# Substitutions in a minibinder against 4a-hydroxytetrahydrobiopterin dehydratase

The target was 4a-hydroxytetrahydrobiopterin dehydratase from Rhodobacterales.

Target sequence: MSDLTSKNCAACDGWAPELTDDQIGKLKTDLDPSWEMDAQAQTLTRKFAFKGFAKAVYTANLLAFLSDKEGHHADIAFGWGYCHVTFTSHELGRLTENDFICAAKVAAAAA

Starting binder sequence: GVVAVLEQDADGNQDFTVRRGGRSPLRIRFEYNPDAPEDPEEVARLTIALFAWLLRRFAEEADGGSPVPFELEAESPEALAELAYRLFRALAQ

The two are predicted to dock like this:
Amino acid sequence: MSDLTSKNCAACDGWAPELTDDQIGKLKTDLDPSWEMDAQAQTLTRKFAFKGFAKAVYTANLLAFLSDKEGHHADIAFGWGYCHVTFTSHELGRLTENDFICAAKVAAAAA
Amino acid sequence: GVVAVLEQDADGNQDFTVRRGGRSPLRIRFEYNPDAPEDPEEVARLTIALFAWLLRRFAEEADGGSPVPFELEAESPEALAELAYRLFRALAQ
């Protein structure tokens, strides 16, 4: 069973191995299909849609809380009817396994 | 240490950023839409409540204590905002 949600994010000491295209592909298949990966920008993005503002605020709060508990923070943007979350390893300028682990965990909690 | 910044631009968008040594920054952006059909006072109240809660969360961590184990749990987003507003008032002392 390949289950990213059973893993913990490794501490980032400014070091992580680069992921090959094959490794990224395998990790991506473990995520909900709604996650959009951009290989050039090195980001994972999920877009939540709602009818109204209150749920967008609640979701932004939940995502901030969960990413902080995991120790790997996200970029979150929200407004009326939406909340978008983006993961990347800012200190390295690229995707790492932590980005995929965090993405899987926030999706599981939001379901 | 921990540095937390909340900024608002001329269009009403708000950016909240928390930086801590050795970690990716937390970045939250509220994107204001003047054409949205909700009450502007309620929008302001909810965004203030969210950012007050976040400031409290990280201020406690910056003081070297353990994160407070409280959660802003509520049966609705509106109830969550009320709880966070009360927390914001406590932090503003």

Nothing here was measured; all structures and outcomes are computed predictions.

## L46->E

L46->E, in the binder's first helix, was predicted to improve binding. Leucine had rested against the target's F53, A54 and V57, whereas glutamate kept only the F53 contact. A charged side chain may suit a partly exposed site, but the contacts alone did not explain the gain. This mutant became the parent sequence, the best design so far and the basis for the next comparison.

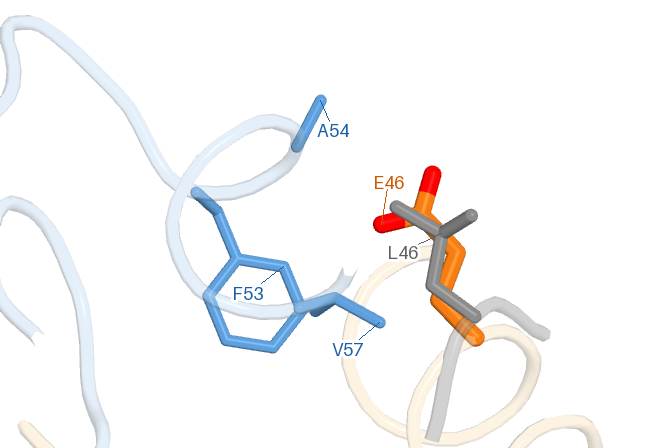
L46->E beside target F53, A54 and V57, with the old side chain in gray, the new one in orange and the target's residues in blue. Here and below, any dashes link polar atoms that lie close in one sampled model; the discussion ignores those that don't recur across predictions.

## R23->E + E38->D

The loop substitutions R23->E + E38->D were predicted to be tolerated, but offered no gain and were not kept. Binder R23 had formed a salt bridge with target D68 and a hydrogen bond to its backbone; E23 put a like charge there instead. Binder D38 lost touch with target F53, but stayed against W80 and gained a hydrogen bond to it. The two effects may have cancelled, or both may have been small.

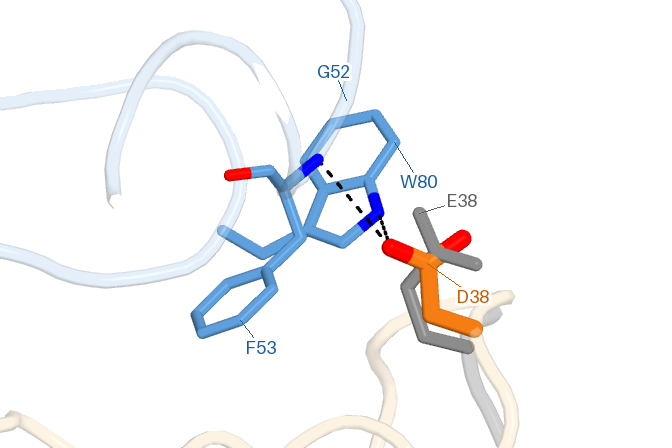
E38->D with target G52, F53 and W80.

## E31->L

With E31->L, in the binder's third strand, the design ranked far lower and was dropped. Glutamate had paired its backbone with target F78, while also touching and hydrogen-bonding to target Y82. The mutant could not be placed reliably on the target. Leucine's side chain cannot form hydrogen bonds, so losing the link to Y82 was a plausible cause.

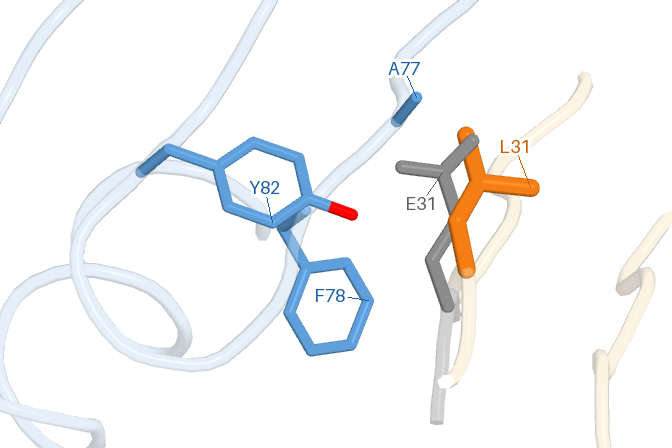
E31->L with target A77, F78 and Y82.

## I28->F

I28->F, on the same strand, was predicted to be severely damaging and was discarded. Isoleucine had nestled against target I76 and F78, and the mutant had no dependable binding geometry. Phenylalanine is also hydrophobic, which suggested a problem of fit: its large, rigid ring probably needed more room than the site offered.

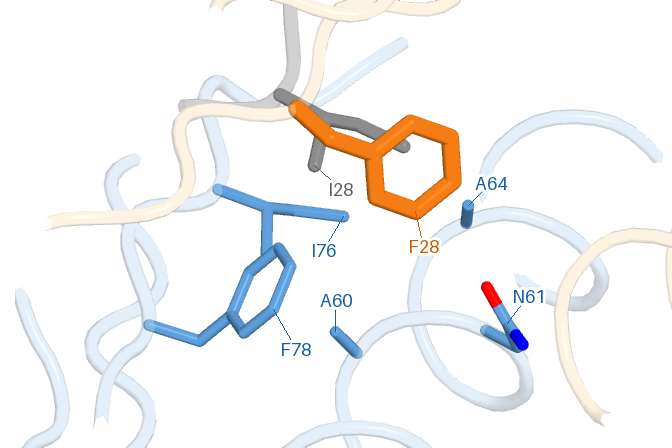
I28->F with target A60, N61, A64, I76 and F78.

## I28->V

I28->V left the ranking about where it was. Valine, one carbon smaller and branched like isoleucine, still reached target I76 and F78, although binder R27 lost a contact with target H90. The site apparently accepted a little less bulk. The parent sequence kept isoleucine.

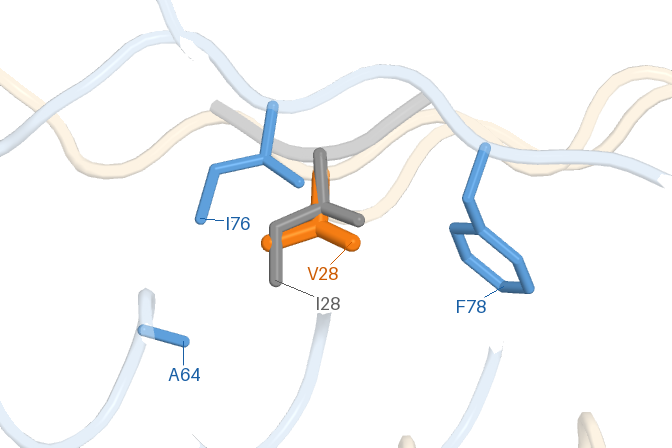
I28->V with target A64, I76 and F78.

## F30->M + W53->R

Together, F30->M + W53->R were predicted to be advantageous, and both entered the parent sequence. In the third strand, flexible methionine preserved phenylalanine's contacts with target F53 and F78. In the first helix, tryptophan had lain against target N61 and F65, while arginine only grazed N61.

Elsewhere, binder R20 gained contact with target H73 and binder L54 with target A64, while binder R27 lost target H90. Removing two aromatic side chains may have let the surfaces settle differently, but neither substitution was tested alone, so neither could take the credit.

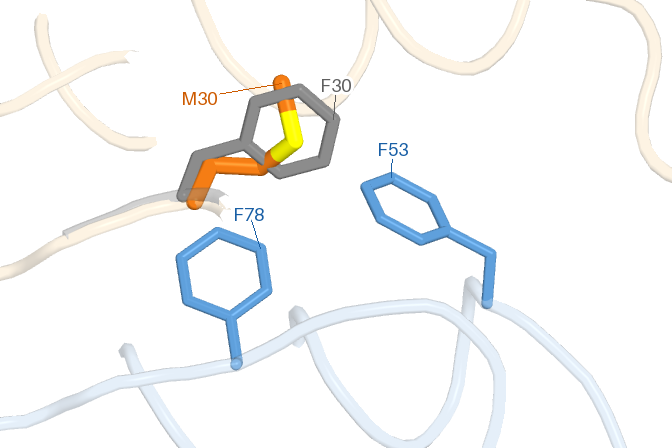
F30->M with target F53 and F78.

## I28->L

The I28->L mutant ranked level with the new parent sequence and was not adopted. Leucine maintained the strand's contacts with target I76 and F78. Binder F51 now also reached F78, while binder R20 lost target H73. Like valine, leucine seemed to supply the moderate hydrophobic bulk that suited this position.

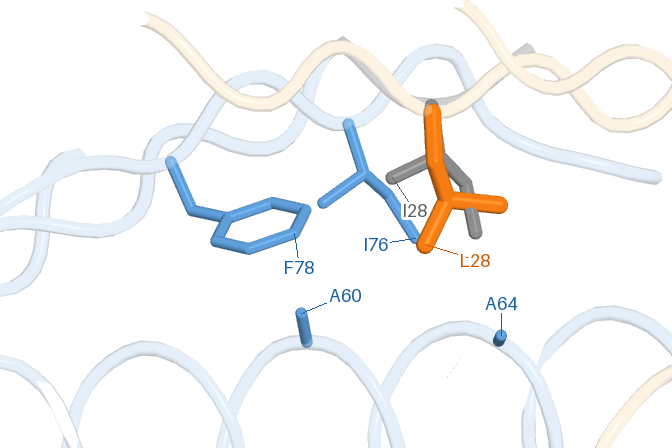
I28->L with target A60, A64, I76 and F78.

## P37->D + L54->R

P37->D + L54->R was predicted to impair binding greatly, and the pair was rejected. The binder's loop residue P37 had leaned on target W80, and L54, in its first helix, on target A64. No trustworthy complex emerged for the mutant. Both substitutions put charge at nonpolar contacts, where shedding water is costly, so either or both could have been responsible.

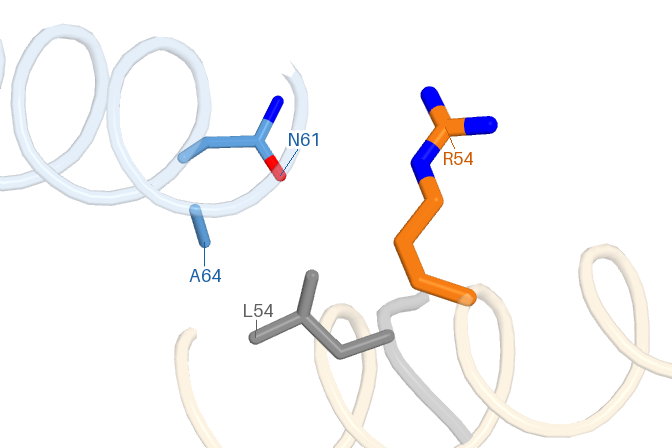
L54->R, laid onto the parent sequence's pose, with target N61 and A64.

## R29->W

R29->W, in the third strand, was predicted to be tolerated, with no advantage to carry forward. Tryptophan retained arginine's backbone hydrogen bonds to target I76 and F78 and added contact with A77. Binder E38 gained a hydrogen bond to the backbone of target F53, while binder E46 lost F53 and binder R20 lost target H73. Position 29 engaged the target mainly through its backbone, which may explain why so different a side chain fitted.

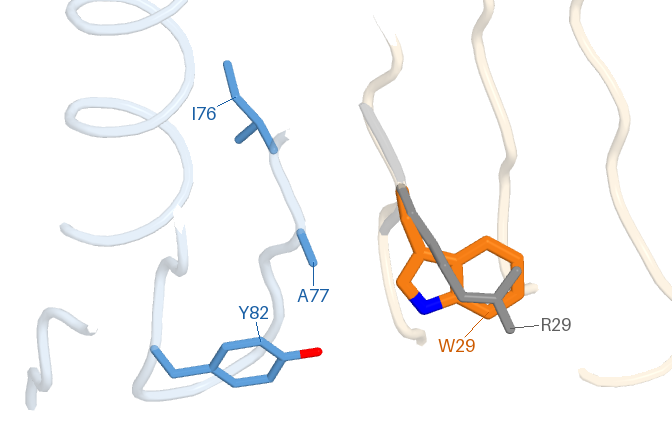
R29->W with target I76, A77 and Y82.

## V43->L + T47->F

Combining V43->L + T47->F in the first helix gave a mutant that ranked far lower and was set aside. L43 touched target F53 as valine had. F47 pressed against target F78, where threonine had only brushed F53 and F78. However, binder L50 lost target V57, and binder R20 lost target H73. The added bulk may have propped the helix away from the target, though the two substitutions' effects could not be separated.

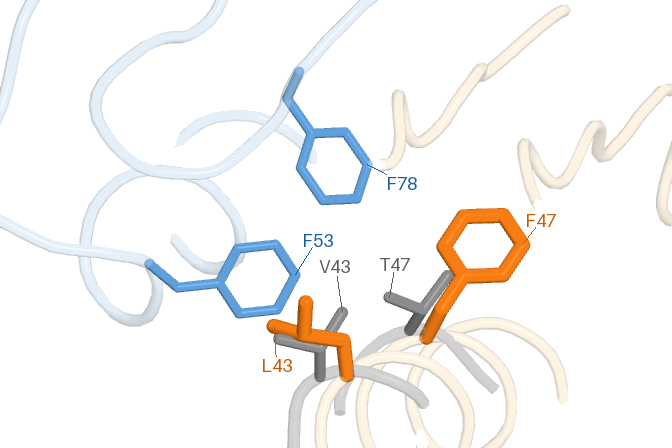
V43->L + T47->F with target F53 and F78.

## I28->D

I28->D was predicted to be highly damaging, so isoleucine stayed. The mutant's position on the target was left uncertain. In the original arrangement, aspartate would have faced the hydrophobic I76 and F78 of the target, probably sacrificing packing and burying a charge at the same time.

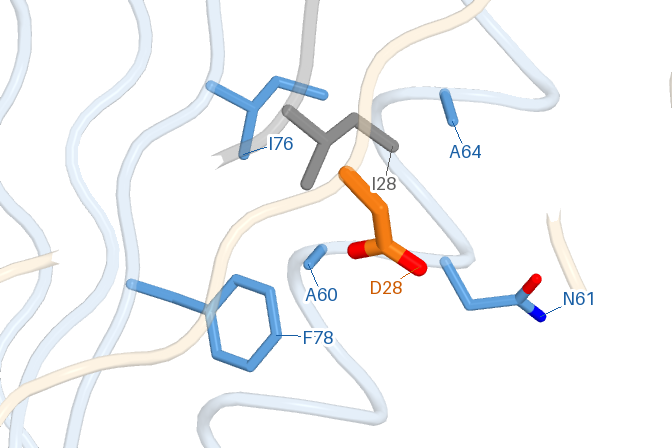
I28->D, laid onto the parent sequence's pose, with target A60, N61, A64, I76 and F78.

## R29->D

R29->D ranked far lower than the parent sequence and went no further. Arginine's backbone had paired with target I76 and F78, but no convincing arrangement was found with aspartate. Since tryptophan was tolerated here, losing the positive charge was unlikely to be the whole cause. Aspartate is a poor strand former and may have disturbed the pairing, or its negative charge may have been unwelcome.

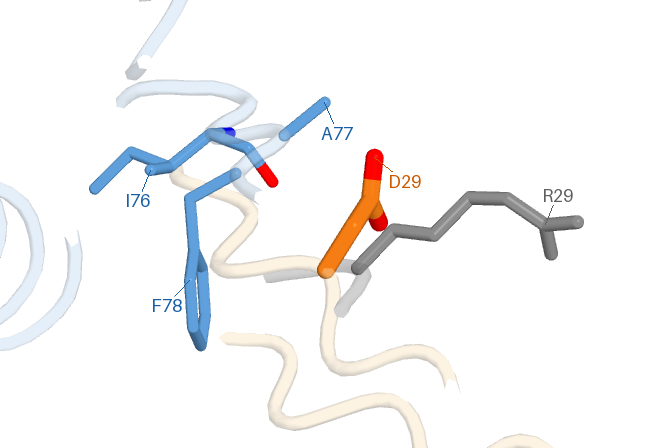
R29->D, laid onto the parent sequence's pose, with target I76, A77 and F78.

## S24->D

The loop substitution S24->D was predicted to be neutral and was not retained. Aspartate kept serine's backbone hydrogen bond to target H73 and reached H90, but also approached the negatively charged E91 of the target. Binder R20 lost its H73 contact. The new contact and the repulsion may have roughly balanced.

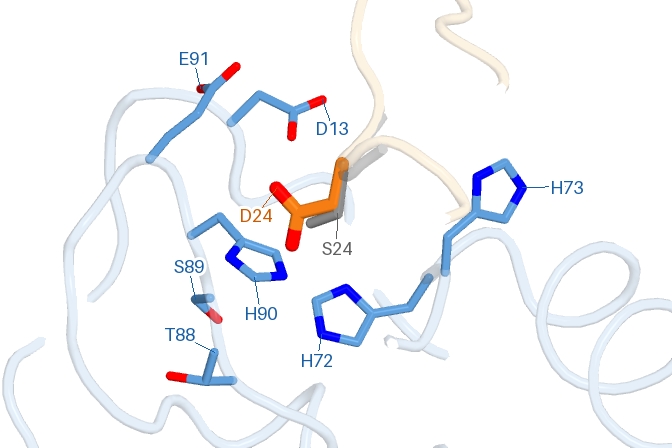
S24->D with target D13, H72, H73, T88, S89, H90 and E91.

## V3->S + E73->P

V3->S + E73->P, in the binder's first and fourth strands, ranked lower and was discarded. Neither position touched the target steadily before or after. Binder R20 lost target H73, but that had also happened in tolerated mutants, so the contacts did not explain the decline. The binder's fold may have suffered, since serine favors strands less than valine does and proline lacks a backbone hydrogen-bond donor.

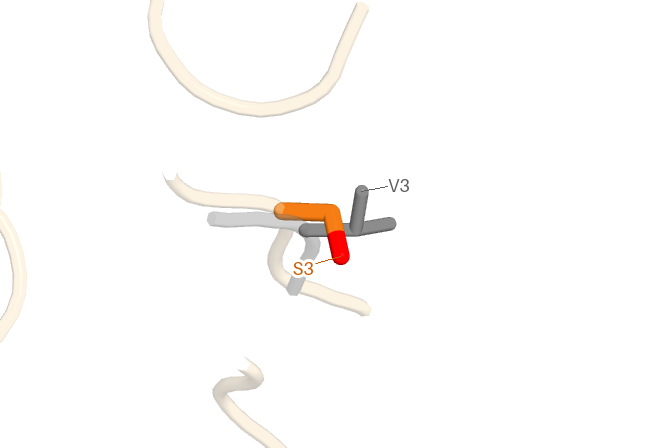
V3->S, with no target residue close enough to be drawn.

## R23->T

R23->T was predicted to improve binding and joined the parent sequence. The loop gave up arginine's salt bridge and hydrogen bond with target D68, and threonine made only glancing contact with target H73 and E91. These contacts did not account for the improvement, though the result suggested that this particular salt bridge was dispensable.

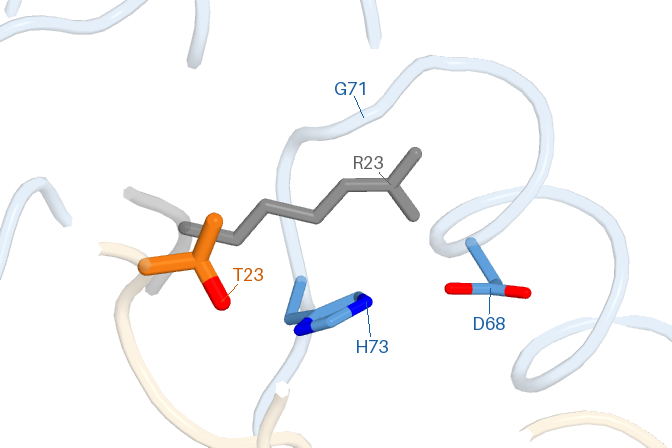
R23->T with target D68, G71 and H73.

## T23->E

T23->E made no appreciable difference to the ranking, and threonine was kept. Glutamate traded the faint contacts with target H73 and E91 for a place near the like-charged D68, while binder R29 gained contact with target A77. As in the earlier double mutant, a negative charge in this loop appeared to cost little.

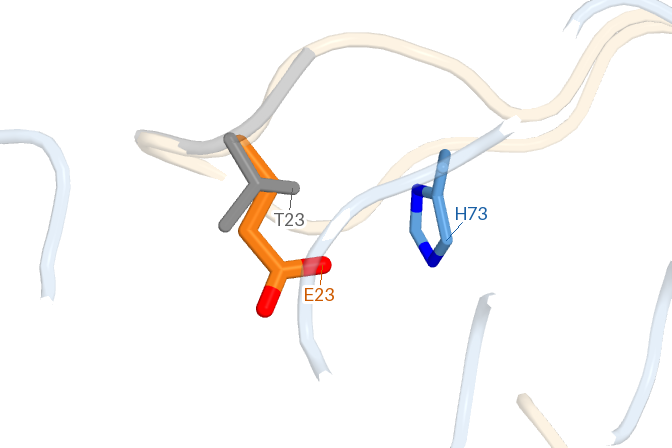
T23->E with target H73.

## L26->S

For L26->S, in the third strand, the prediction was severely impaired binding, and leucine remained. It had sat against target A64 and H73, whereas the mutant could not be modelled on the target with any certainty. Small, polar serine probably left that space unfilled and removed a hydrophobic support next to the paired backbone.

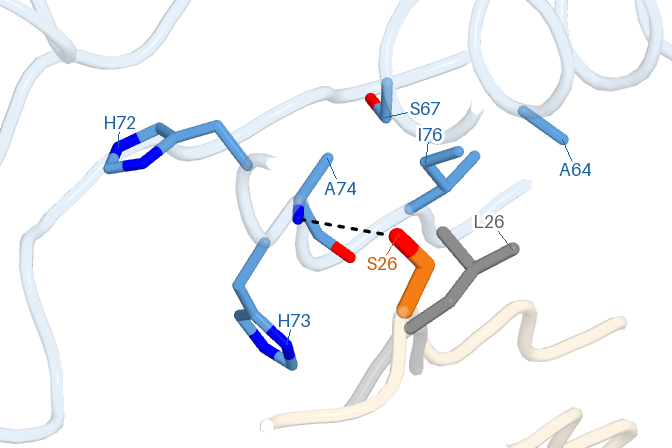
L26->S with target A64, S67, H72, H73, A74 and I76.

## E46->L

Restoring the starting residue with E46->L was predicted to be tolerated, and the parent sequence kept glutamate. Leucine touched target A54 and V57 again, as well as F53. Binder R29 gained contact with target A77 and binder E38 a hydrogen bond to target W80, but binder R27 lost its backbone bond to target A74. Glutamate's earlier advantage did not reappear, so it may have depended on the surrounding sequence.

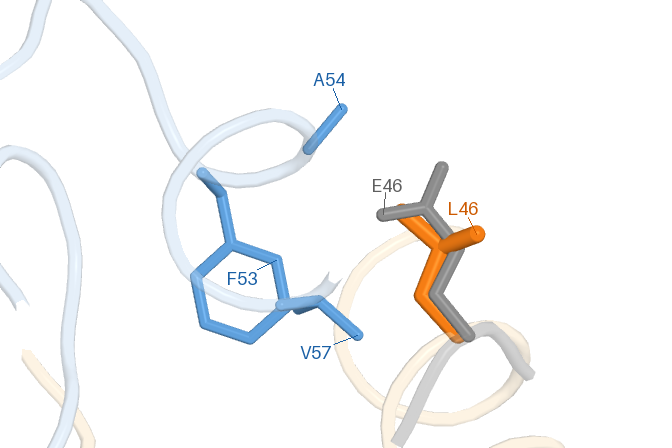
E46->L with target F53, A54 and V57.

## The best design: R23->T + F30->M + L46->E + W53->R

The best design carried these four substitutions, ranked far higher than the starting binder and had a confidently predicted interface.

Final binder sequence: GVVAVLEQDADGNQDFTVRRGGTSPLRIRMEYNPDAPEDPEEVARETIALFARLLRRFAEEADGGSPVPFELEAESPEALAELAYRLFRALAQ

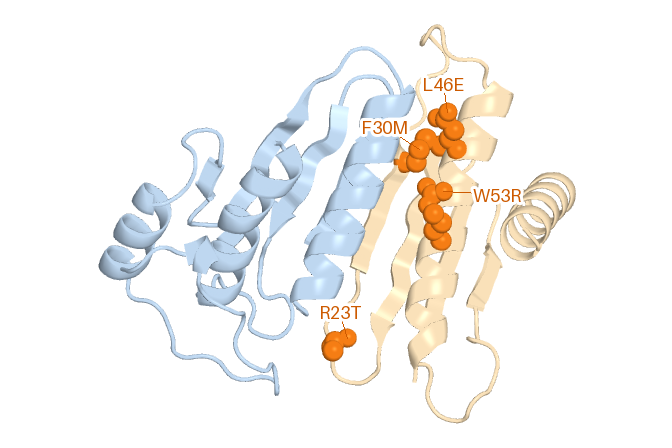
The whole final complex, with the target in pale blue, the binder in pale orange and the side chains that differ from the start as orange spheres.

## What this target wants from a binder

The predictions favored a binder strand paired with the target's own, with binder R27, R29 and E31 making backbone hydrogen bonds to target A74, I76 and F78. Along that strand, they favored hydrophobic leucine at 26, a medium aliphatic side chain at 28 (isoleucine, valine or leucine), and glutamate at 31 to hydrogen-bond with target Y82. Position 29 accepted arginine or tryptophan, and either methionine or phenylalanine at 30 covered target F53 and F78.

The binder's first helix supplied much of the remaining modelled interface. Its V43 and E46 met target F53, and its nonpolar L50 and L54 lay along target V57, N61, A64 and F65. Binder R53 hydrogen-bonded to target N61 in the final model. Around this core, binder R20 and R57 formed salt bridges with target D68, and binder A36 and P37 rested on target W80.

The predictions disfavored serine at binder position 26, phenylalanine or aspartate at 28, aspartate at 29 and leucine at 31. On the evidence of paired substitutions only, they also disfavored extra bulk at 43 and 47, charge at 37 and 54, and strand-weakening residues at 3 and 73. Overall, they favored an intact strand pairing backed by snug hydrophobic side chains, with room for variety at positions such as 23, 24 and 46.